Q: The target is the transcriptional regulatory protein SrrA, from unclassified Lachnospiraceae.

Target sequence: MQPVTSSVLSFPGLEIKLYQRRVLRDGEDVPLTRLEYGTLAYLASSPGRVFTQEQIFEAVWDMDSDSCHSSVVNVIYNLRKKIEADSRNPMYIKTLLGVGYKFDMQSSGG

Starting nanobody, numbered sequentially along its chain: DVQLQESGGGLVQAGGSLRLSCAASGSVSRFLFMGWWRQAPGKEREFVARIFKGGSTALADSVKGRFTISIDSAENTLALQMNRLKPEDTAVYYCFADRRRLYWGQGTQVTVSS

Computed backbone of the complex, before any changes:
Amino acid sequence: MQPVTSSVLSFPGLEIKLYQRRVLRDGEDVPLTRLEYGTLAYLASSPGRVFTQEQIFEAVWDMDSDSCHSSVVNVIYNLRKKIEADSRNPMYIKTLLGVGYKFDMQSSGG
Amino acid sequence: DVQLQESGGGLVQAGGSLRLSCAASGSVSRFLFMGWWRQAPGKEREFVARIFKGGSTALADSVKGRFTISIDSAENTLALQMNRLKPEDTAVYYCFADRRRLYWGQGTQVTVSS
């Protein structure tokens, strides 16, 4: 029996394959950097939950290997460019001004 | 490099309980997520449970209400509490963890007799 909650986070138009560290947008691979993938997977693990920049940084950045790295703001910007149809009007990754970011899309399996 | 070692498997009668543990080299707090999957003889691998940094969890429908996944910070381990075990839970259980890439343990056998 295959469980509904598999190794894939599925949303309308977006799949995050956790065991392959791959992201598909409308069925096509979207190459992401390590920080972009980690940020997306972290946010998408708790849809609707708001995470601060500090929370994202602590969850995704590895200070030993990411000491010369883009900011959370820059990573979010580049990530939106790759997965949003219009990065200025995002449907997946929303900014809550002065608070942080959330993944604002309901799971396809729900 | 990350090394994962499962423990706590064994033989148990149906209706019983087992607690699996997964020890990791280094801190378990550094993984993006950890989890368990299992493989029974002649079957494909099956997702069991995962836990993300920050506490978000998911369990397979076949184990919801019976299994609980957690991080034990004091022991620096991932745990899987398995209650009300059934013969169909018989499998080799594997720990997995994601930090920059996926890592797998060697597995621990769980056998549930009827």

A: All structures and binding changes here are computed predictions, not measurements.

Q: Would the F33L variant hurt the binder's grip on the target?

A: No, it is predicted to improve it. In CDR1, both phenylalanine and leucine rest against the target's Leu18. The binder's Phe52 gains contact with target Leu9, while its Arg50 leaves Leu18, Lys53 loses a hydrogen bond to the Glu58 backbone, and Arg99 loses a salt bridge to Asp62. The smaller side chain may fit more easily, though these contacts don't clearly explain the gain. This variant becomes the template, the best design so far, on which edits are made.

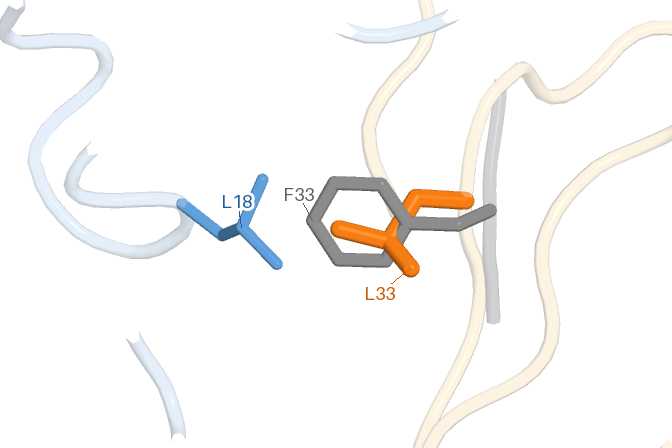
F33L is shown beside target Leu18, with the old side chain gray, the new one orange and the target's residues blue. Here and below, any dashes link polar atoms that lie close in one sampled model; the text goes by what most predictions agree on, which may be fewer bonds.

Q: Is the R99K variant an improvement over the template?

A: Yes, a predicted improvement. Arg99 in CDR3 only grazes the target's Asp62. Lysine lies against it and hydrogen bonds to the backbone of target Glu58, Ala59 and Trp61, where a helix gives way to a loop. Its compact charged tip probably suits the carbonyl oxygens there better than arginine's broad, flat group. R99K joins the template.

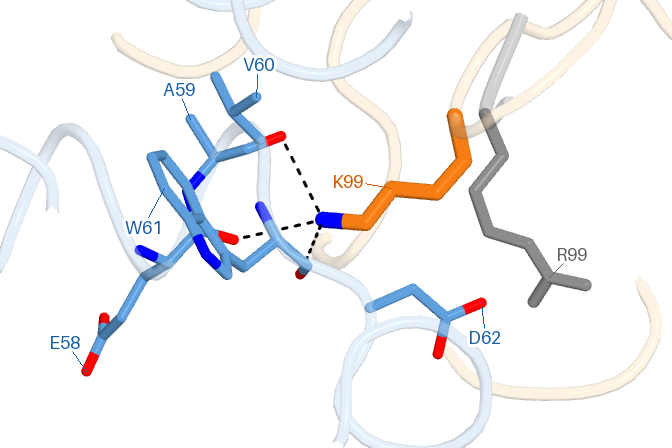
R99K is shown with target Glu58, Ala59, Val60, Trp61 and Asp62.

Q: Is the R50F variant predicted to be the better binder here?

A: No, predicted far worse. Arg50 in CDR2 just brushes target Leu9, Leu18 and Tyr19, whereas phenylalanine presses on Ser7 and Leu18. The binder's Ser56 gains a hydrogen bond to target Ser46, but its Gly54 backbone loses one to Arg49. The rigid ring may nudge CDR2 out of place.

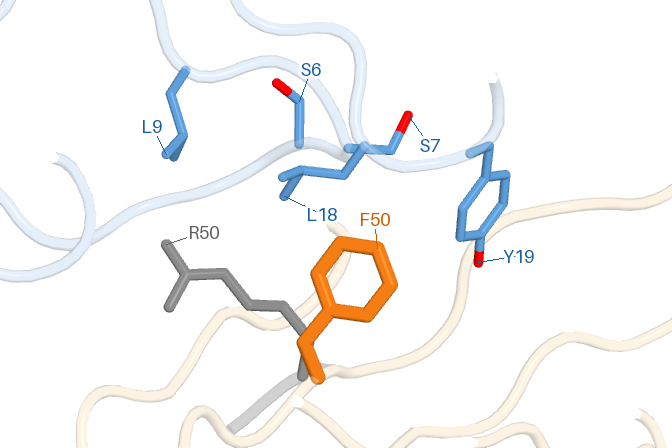
R50F is shown with target Ser7, Leu9, Leu18 and Tyr19.

Q: Is the L33I variant a stronger binder than the template?

A: No, it is modelled as much weaker. Isoleucine sits against target Leu18, which Leu33 only skims in this template. However, the binder loses hydrogen bonds from Lys99 to the target's Glu58 backbone and from its Arg100 backbone to target Arg21. Branching next to the main chain may alter how the binder seats.

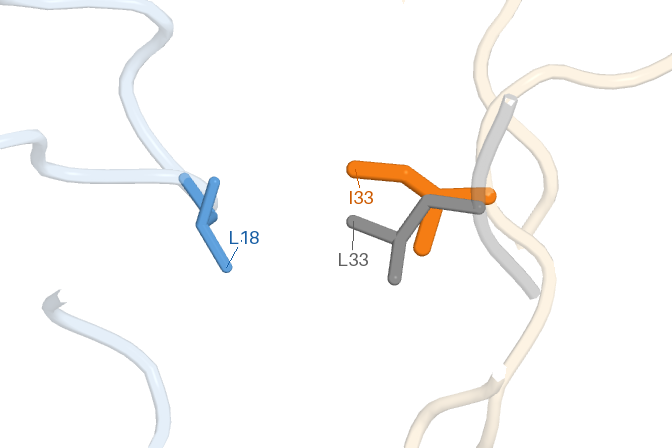
L33I is shown beside target Leu18.

Q: Would the A58F variant hurt the binder's grip?

A: Yes, it is expected to weaken binding. Neither side chain at this CDR2 position keeps a steady hold on the target. Elsewhere, the binder's Phe47 gains contact with target Ser7, and its Asp98 and Leu102 with Arg21, so the contacts don't explain the decline.

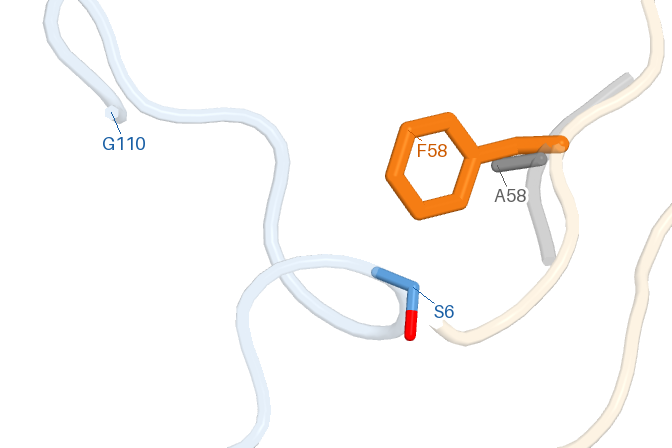
A58F is shown with target Ser6 and Gly110.

Q: Does the F31L variant improve on the template?

A: No, it's a large predicted step backward. Neither residue at this CDR1 position makes lasting target contact, yet the binder's Lys99 loses its hydrogen bonds to the backbone of Glu58, Ala59 and Trp61. New contacts, including a hydrogen bond from binder Arg30 to the target's Phe57 backbone, don't compensate. Phe31 may support the binding loops from within.

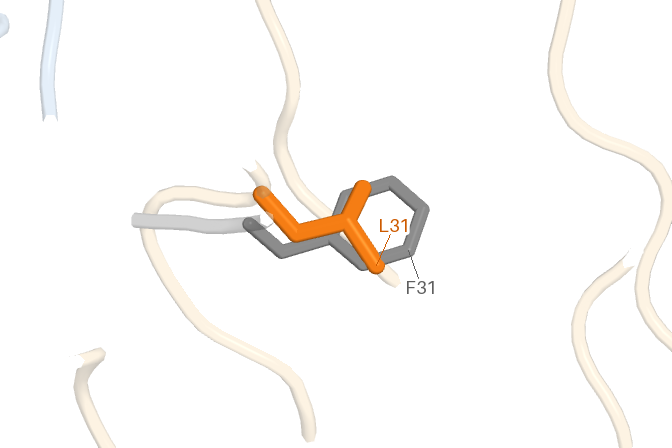
F31L is shown with no target residue close enough to draw.

Q: Is the F52K variant predicted to be the better binder?

A: No, predicted far worse. Phe52 in CDR2 nestles among target Leu9, Leu18 and the helix residues Ala41 and Ser45. With lysine, no reliable bound arrangement emerges. This largely nonpolar patch probably offers little to offset the cost of burying a charge.

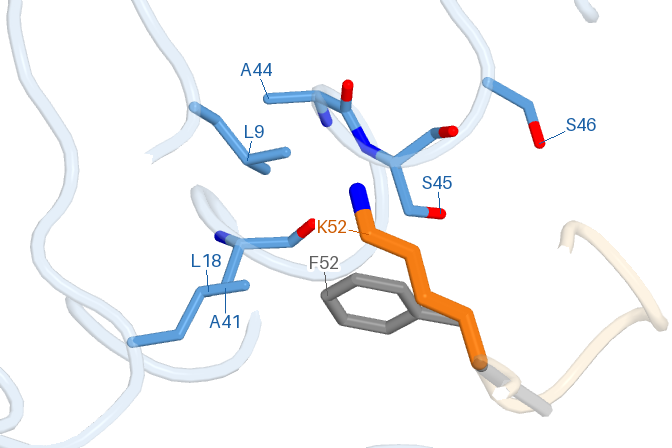
F52K is laid onto the template's pose, near target Leu9, Leu18, Ala41 and Ser45.

Q: Does the R101P variant bind more strongly than the template?

A: No, far more weakly in the prediction. Arg101 in CDR3 has only glancing contact with target Arg21, yet the proline variant can't be placed on the target with confidence. Proline restricts the backbone and removes its amide hydrogen, which may distort the loop.

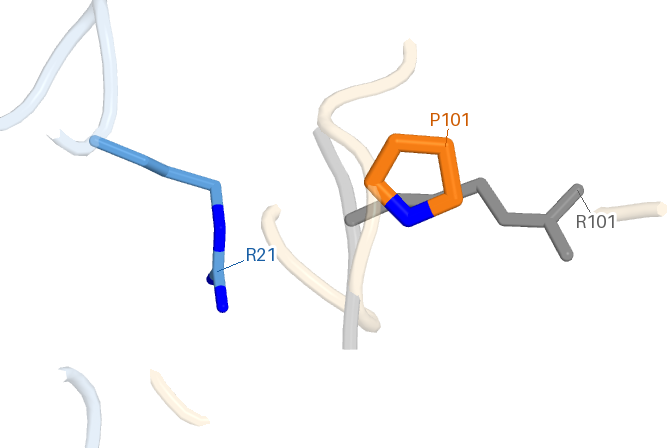
R101P is shown beside target Arg21.

Q: Would the R50S variant loosen the binder's grip?

A: Yes, predicted binding falls sharply. Arginine's light touch on target Leu9, Leu18 and Tyr19 gives way to no steady contact. Since phenylalanine also fares badly, arginine's length, flexibility or charge may matter in a way its sparse contacts don't reveal.

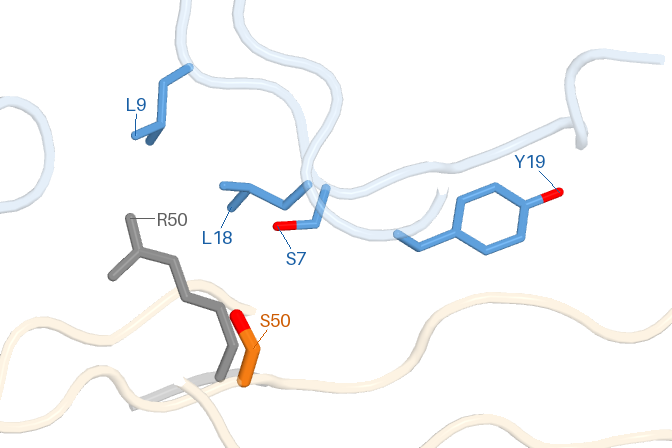
R50S is shown with target Ser7, Leu9, Leu18 and Tyr19.

Q: Is the variant with K53R and L102A an improvement over the template?

A: No, it's a predicted step backward. In CDR2, Arg53 keeps lysine's contacts with target Glu58 and Ala59, adding contact with Tyr42 and a salt bridge to Glu58. In CDR3, Ala102 gives up leucine's contact with target Tyr19. The binder's Arg100 also loses its backbone hydrogen bond to Arg21 and its contact with Asp62. The CDR3 losses may outweigh the gains, but neither edit is tested alone.

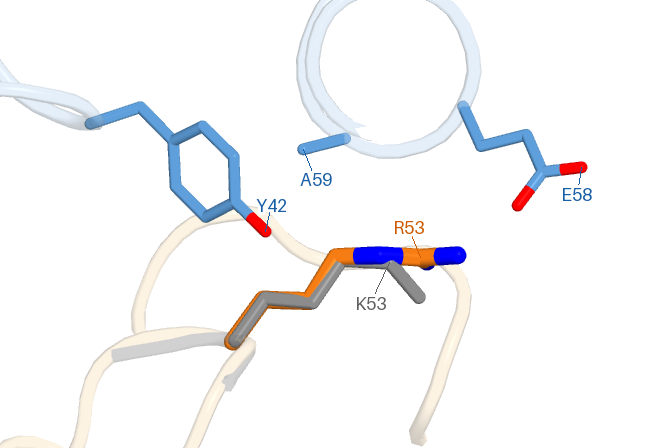
K53R is shown with target Tyr42, Glu58 and Ala59.

Q: Is the S56N variant predicted to be the better binder here?

A: No, predicted comparable. At this CDR2 position, serine and asparagine both lean on target Ser45 and hydrogen bond to its backbone. Either small polar side chain seems able to do the job, and the template keeps serine.

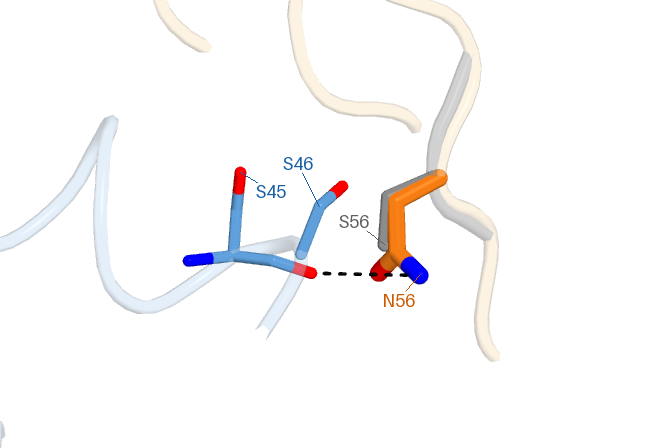
S56N is shown with target Ser45 and Ser46.

Q: Is the K99L variant a stronger binder than the template?

A: No, it is computed to be weaker. Leucine's side chain can't donate lysine's hydrogen bonds to the backbone of target Glu58, Ala59 and Trp61, and finds no steady contact of its own. Among other shifts, the binder's Lys53 picks up a bond to the Glu58 backbone, while its Gly54 loses the one to Arg49. This suggests that Lys99's charged tip is what matters.

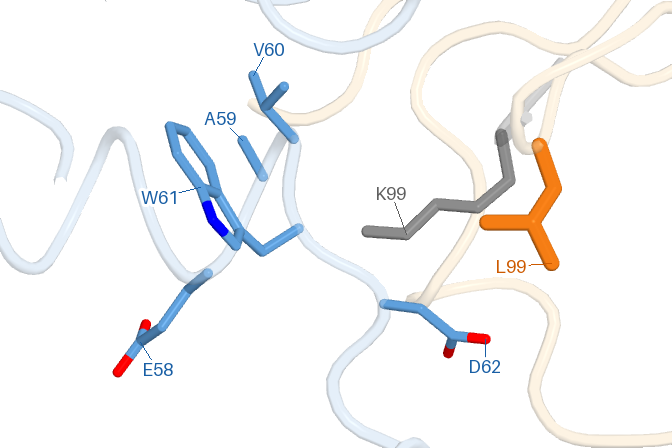
K99L is shown with target Glu58, Ala59, Val60, Trp61 and Asp62.

Q: Would the R101G variant hurt the binder's grip?

A: No, predicted binding holds steady. Like arginine, glycine only grazes target Arg21, although the binder's Arg100 loses its backbone hydrogen bond to that residue. The side chain at 101 seems dispensable, which points to backbone shape as proline's problem. The template keeps Arg101.

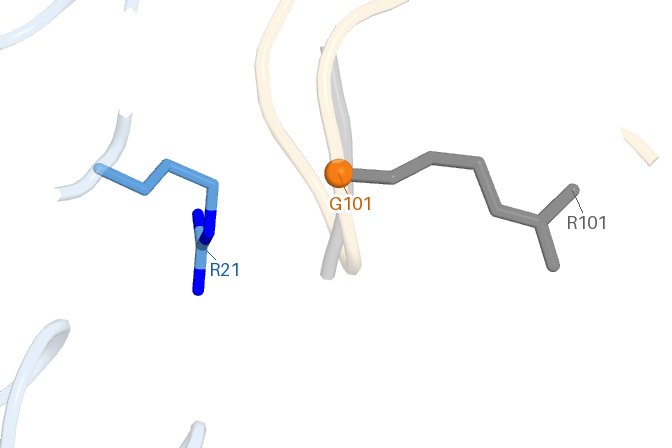
R101G is shown beside target Arg21.

Q: Is the L32Q variant an improvement over the template?

A: No, the prediction is a large step backward. Leu32 in CDR1 lies against Gly38 and Tyr42 on a target helix, and glutamine leaves the binder without a dependable placement. The surface formed by a glycine and an aromatic ring probably suits a nonpolar side chain better than an amide that needs hydrogen bond partners.

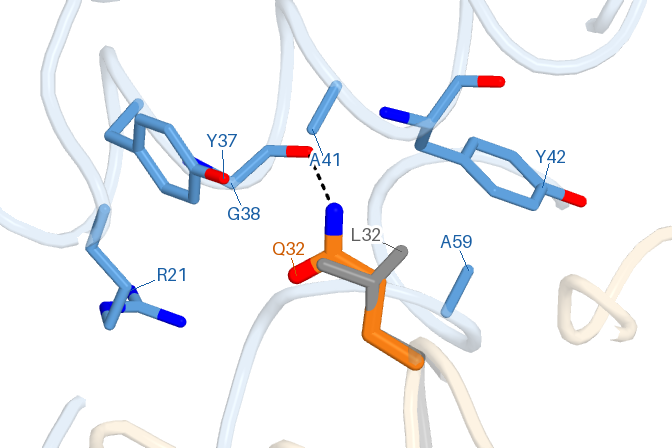
L32Q is shown with target residues including Gly38, Ala41 and Tyr42.

Q: Is the variant with F52Y and G54V predicted to bind better?

A: No, predicted far worse. In the template, Phe52 fills the target patch around Leu18 and Ala41, and the Gly54 backbone hydrogen bonds to target Arg49. The variant yields no trustworthy complex to compare. A buried hydroxyl or a strained CDR2 turn could be responsible, and this pair can't separate them.

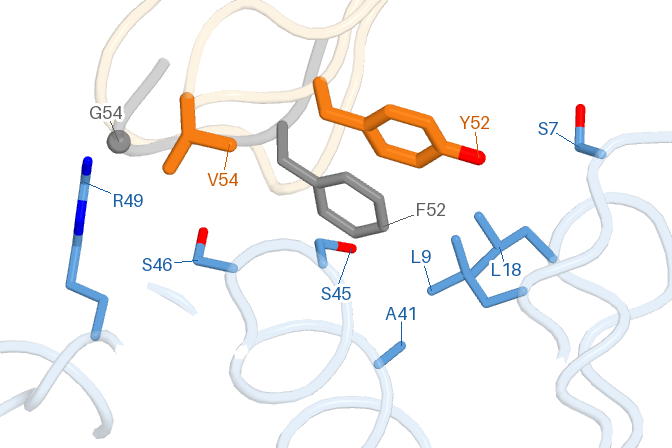
F52Y and G54V are shown with target residues including Leu18, Ala41, Ser45 and Arg49.

Q: Is the variant with L33F and G54E a stronger binder than the template?

A: No, it is expected to be much weaker. The template's Leu33 skims target Leu18 and its Gly54 bonds to Arg49, but the variant's position is too uncertain to read contacts from. Phe33 reverses an earlier gain, and glutamate may disturb a turn that needs glycine's flexibility. Both variants that replace Gly54 carry another edit, so its share is unresolved.

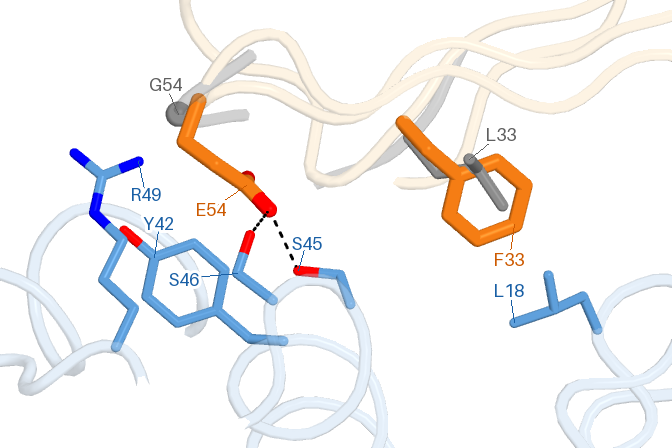
G54E and L33F are shown with target Leu18, Tyr42, Ser45, Ser46 and Arg49.

Q: Would the variant with R100I and L102I hurt the binder's grip?

A: No, it is predicted to improve it. Ile100 keeps arginine's contacts with target Arg34 and Asp62 while giving up hydrogen bonds to Arg21 and Ser65. Ile102 rests on target Tyr19 as leucine does, and the binder's framework Phe47 gains contact with Ser7. Removing a positive charge beside Arg34 may relieve repulsion, though neither edit can be credited alone. Both enter the template.

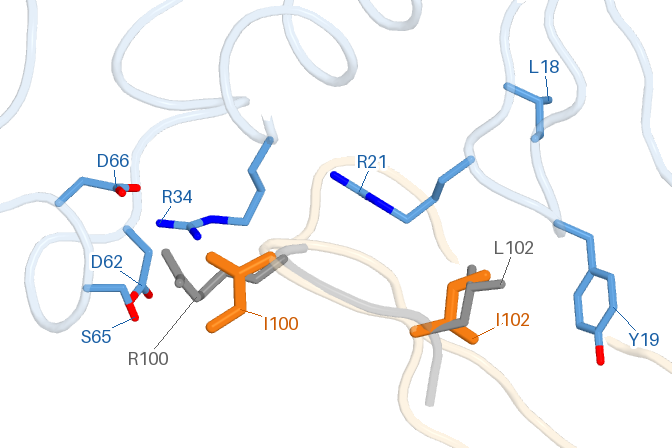
R100I and L102I are shown with target residues including Tyr19, Arg21, Arg34, Asp62 and Ser65.

Q: Is the F52Y variant an improvement over this template?

A: No, it's a large step backward in predicted binding. Phe52 sits against target Leu18, Ala41 and Ser45, and tyrosine gives no convincing bound arrangement. The only addition is a hydroxyl, so the site may lack either room or a hydrogen bond partner for it.

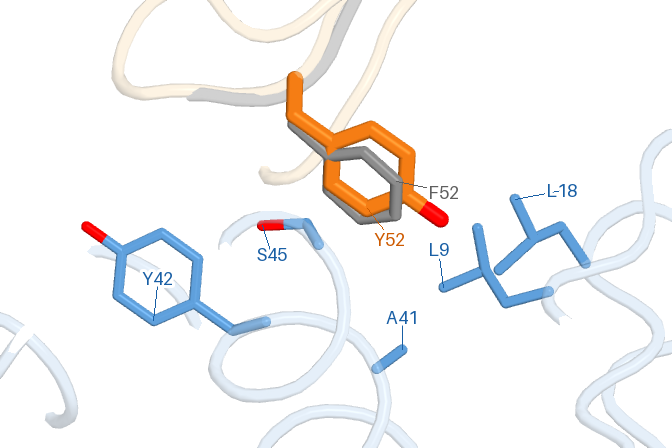
F52Y is laid onto the template's pose, near target Leu9, Leu18, Ala41, Tyr42 and Ser45.

Q: Is the F52L variant predicted to be the better binder here?

A: No, predicted far worse. Replacing the ring that meets target Leu18, Ala41 and Ser45 again leaves the binder's placement uncertain. Leucine is nonpolar too, so the patch seems to need phenylalanine's size and flat shape as well.

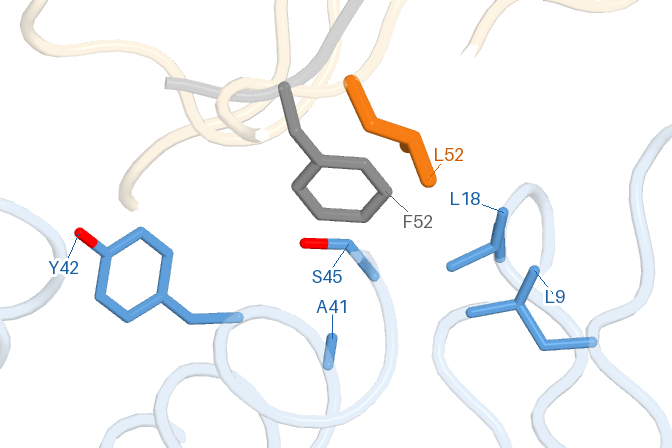
F52L is shown with target Leu9, Leu18, Ala41, Tyr42 and Ser45.

Q: Which design comes out best overall?

A: The one carrying F33L, R99K, R100I and L102I. It is predicted to bind far better than the starting nanobody, with a confidently modelled interface.

Its sequence is: DVQLQESGGGLVQAGGSLRLSCAASGSVSRFLLMGWWRQAPGKEREFVARIFKGGSTALADSVKGRFTISIDSAENTLALQMNRLKPEDTAVYYCFADKIRIYWGQGTQVTVSS

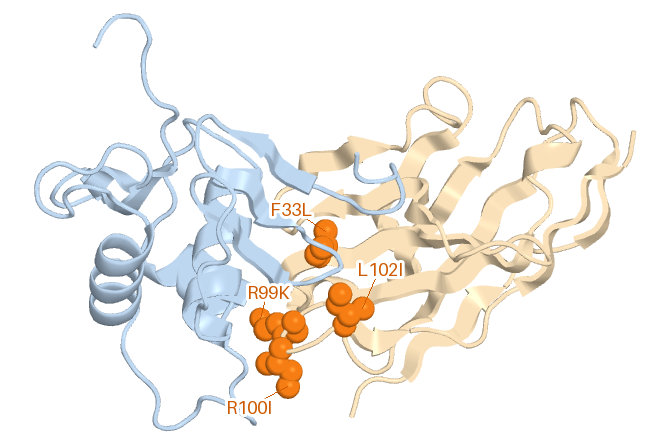
The whole final complex is shown with the target pale blue, the binder pale orange and the side chains that differ from the start as orange spheres.

Q: What does this target want from a binder?

A: The predictions favor closely fitted nonpolar side chains, with phenylalanine at binder position 52 against target Leu18, Ala41 and Ser45, and leucine at 32 against Gly38 and Tyr42. The binder's Trp37, Ile102 and Trp104 gather on target Tyr19, and its Phe47 meets Ser6 and Ser7.

Among polar contacts, they favor lysine at 99, bonding to the backbone of target Glu58, Ala59 and Trp61. The binder's Asp98 forms a salt bridge with target Arg21, though no edit tests it, and serine or asparagine at 56 bonds to the Ser45 backbone. Isoleucines at 100 and 102 are favored as a pair, leaving an uncharged side chain beside target Arg34.

They also favor keeping the binder's Phe31, Leu33 and Arg50, despite little direct contact, and more tentatively Gly54. They argue against glutamine at 32, phenylalanine at 58, proline at 101, and even close substitutes for Phe52.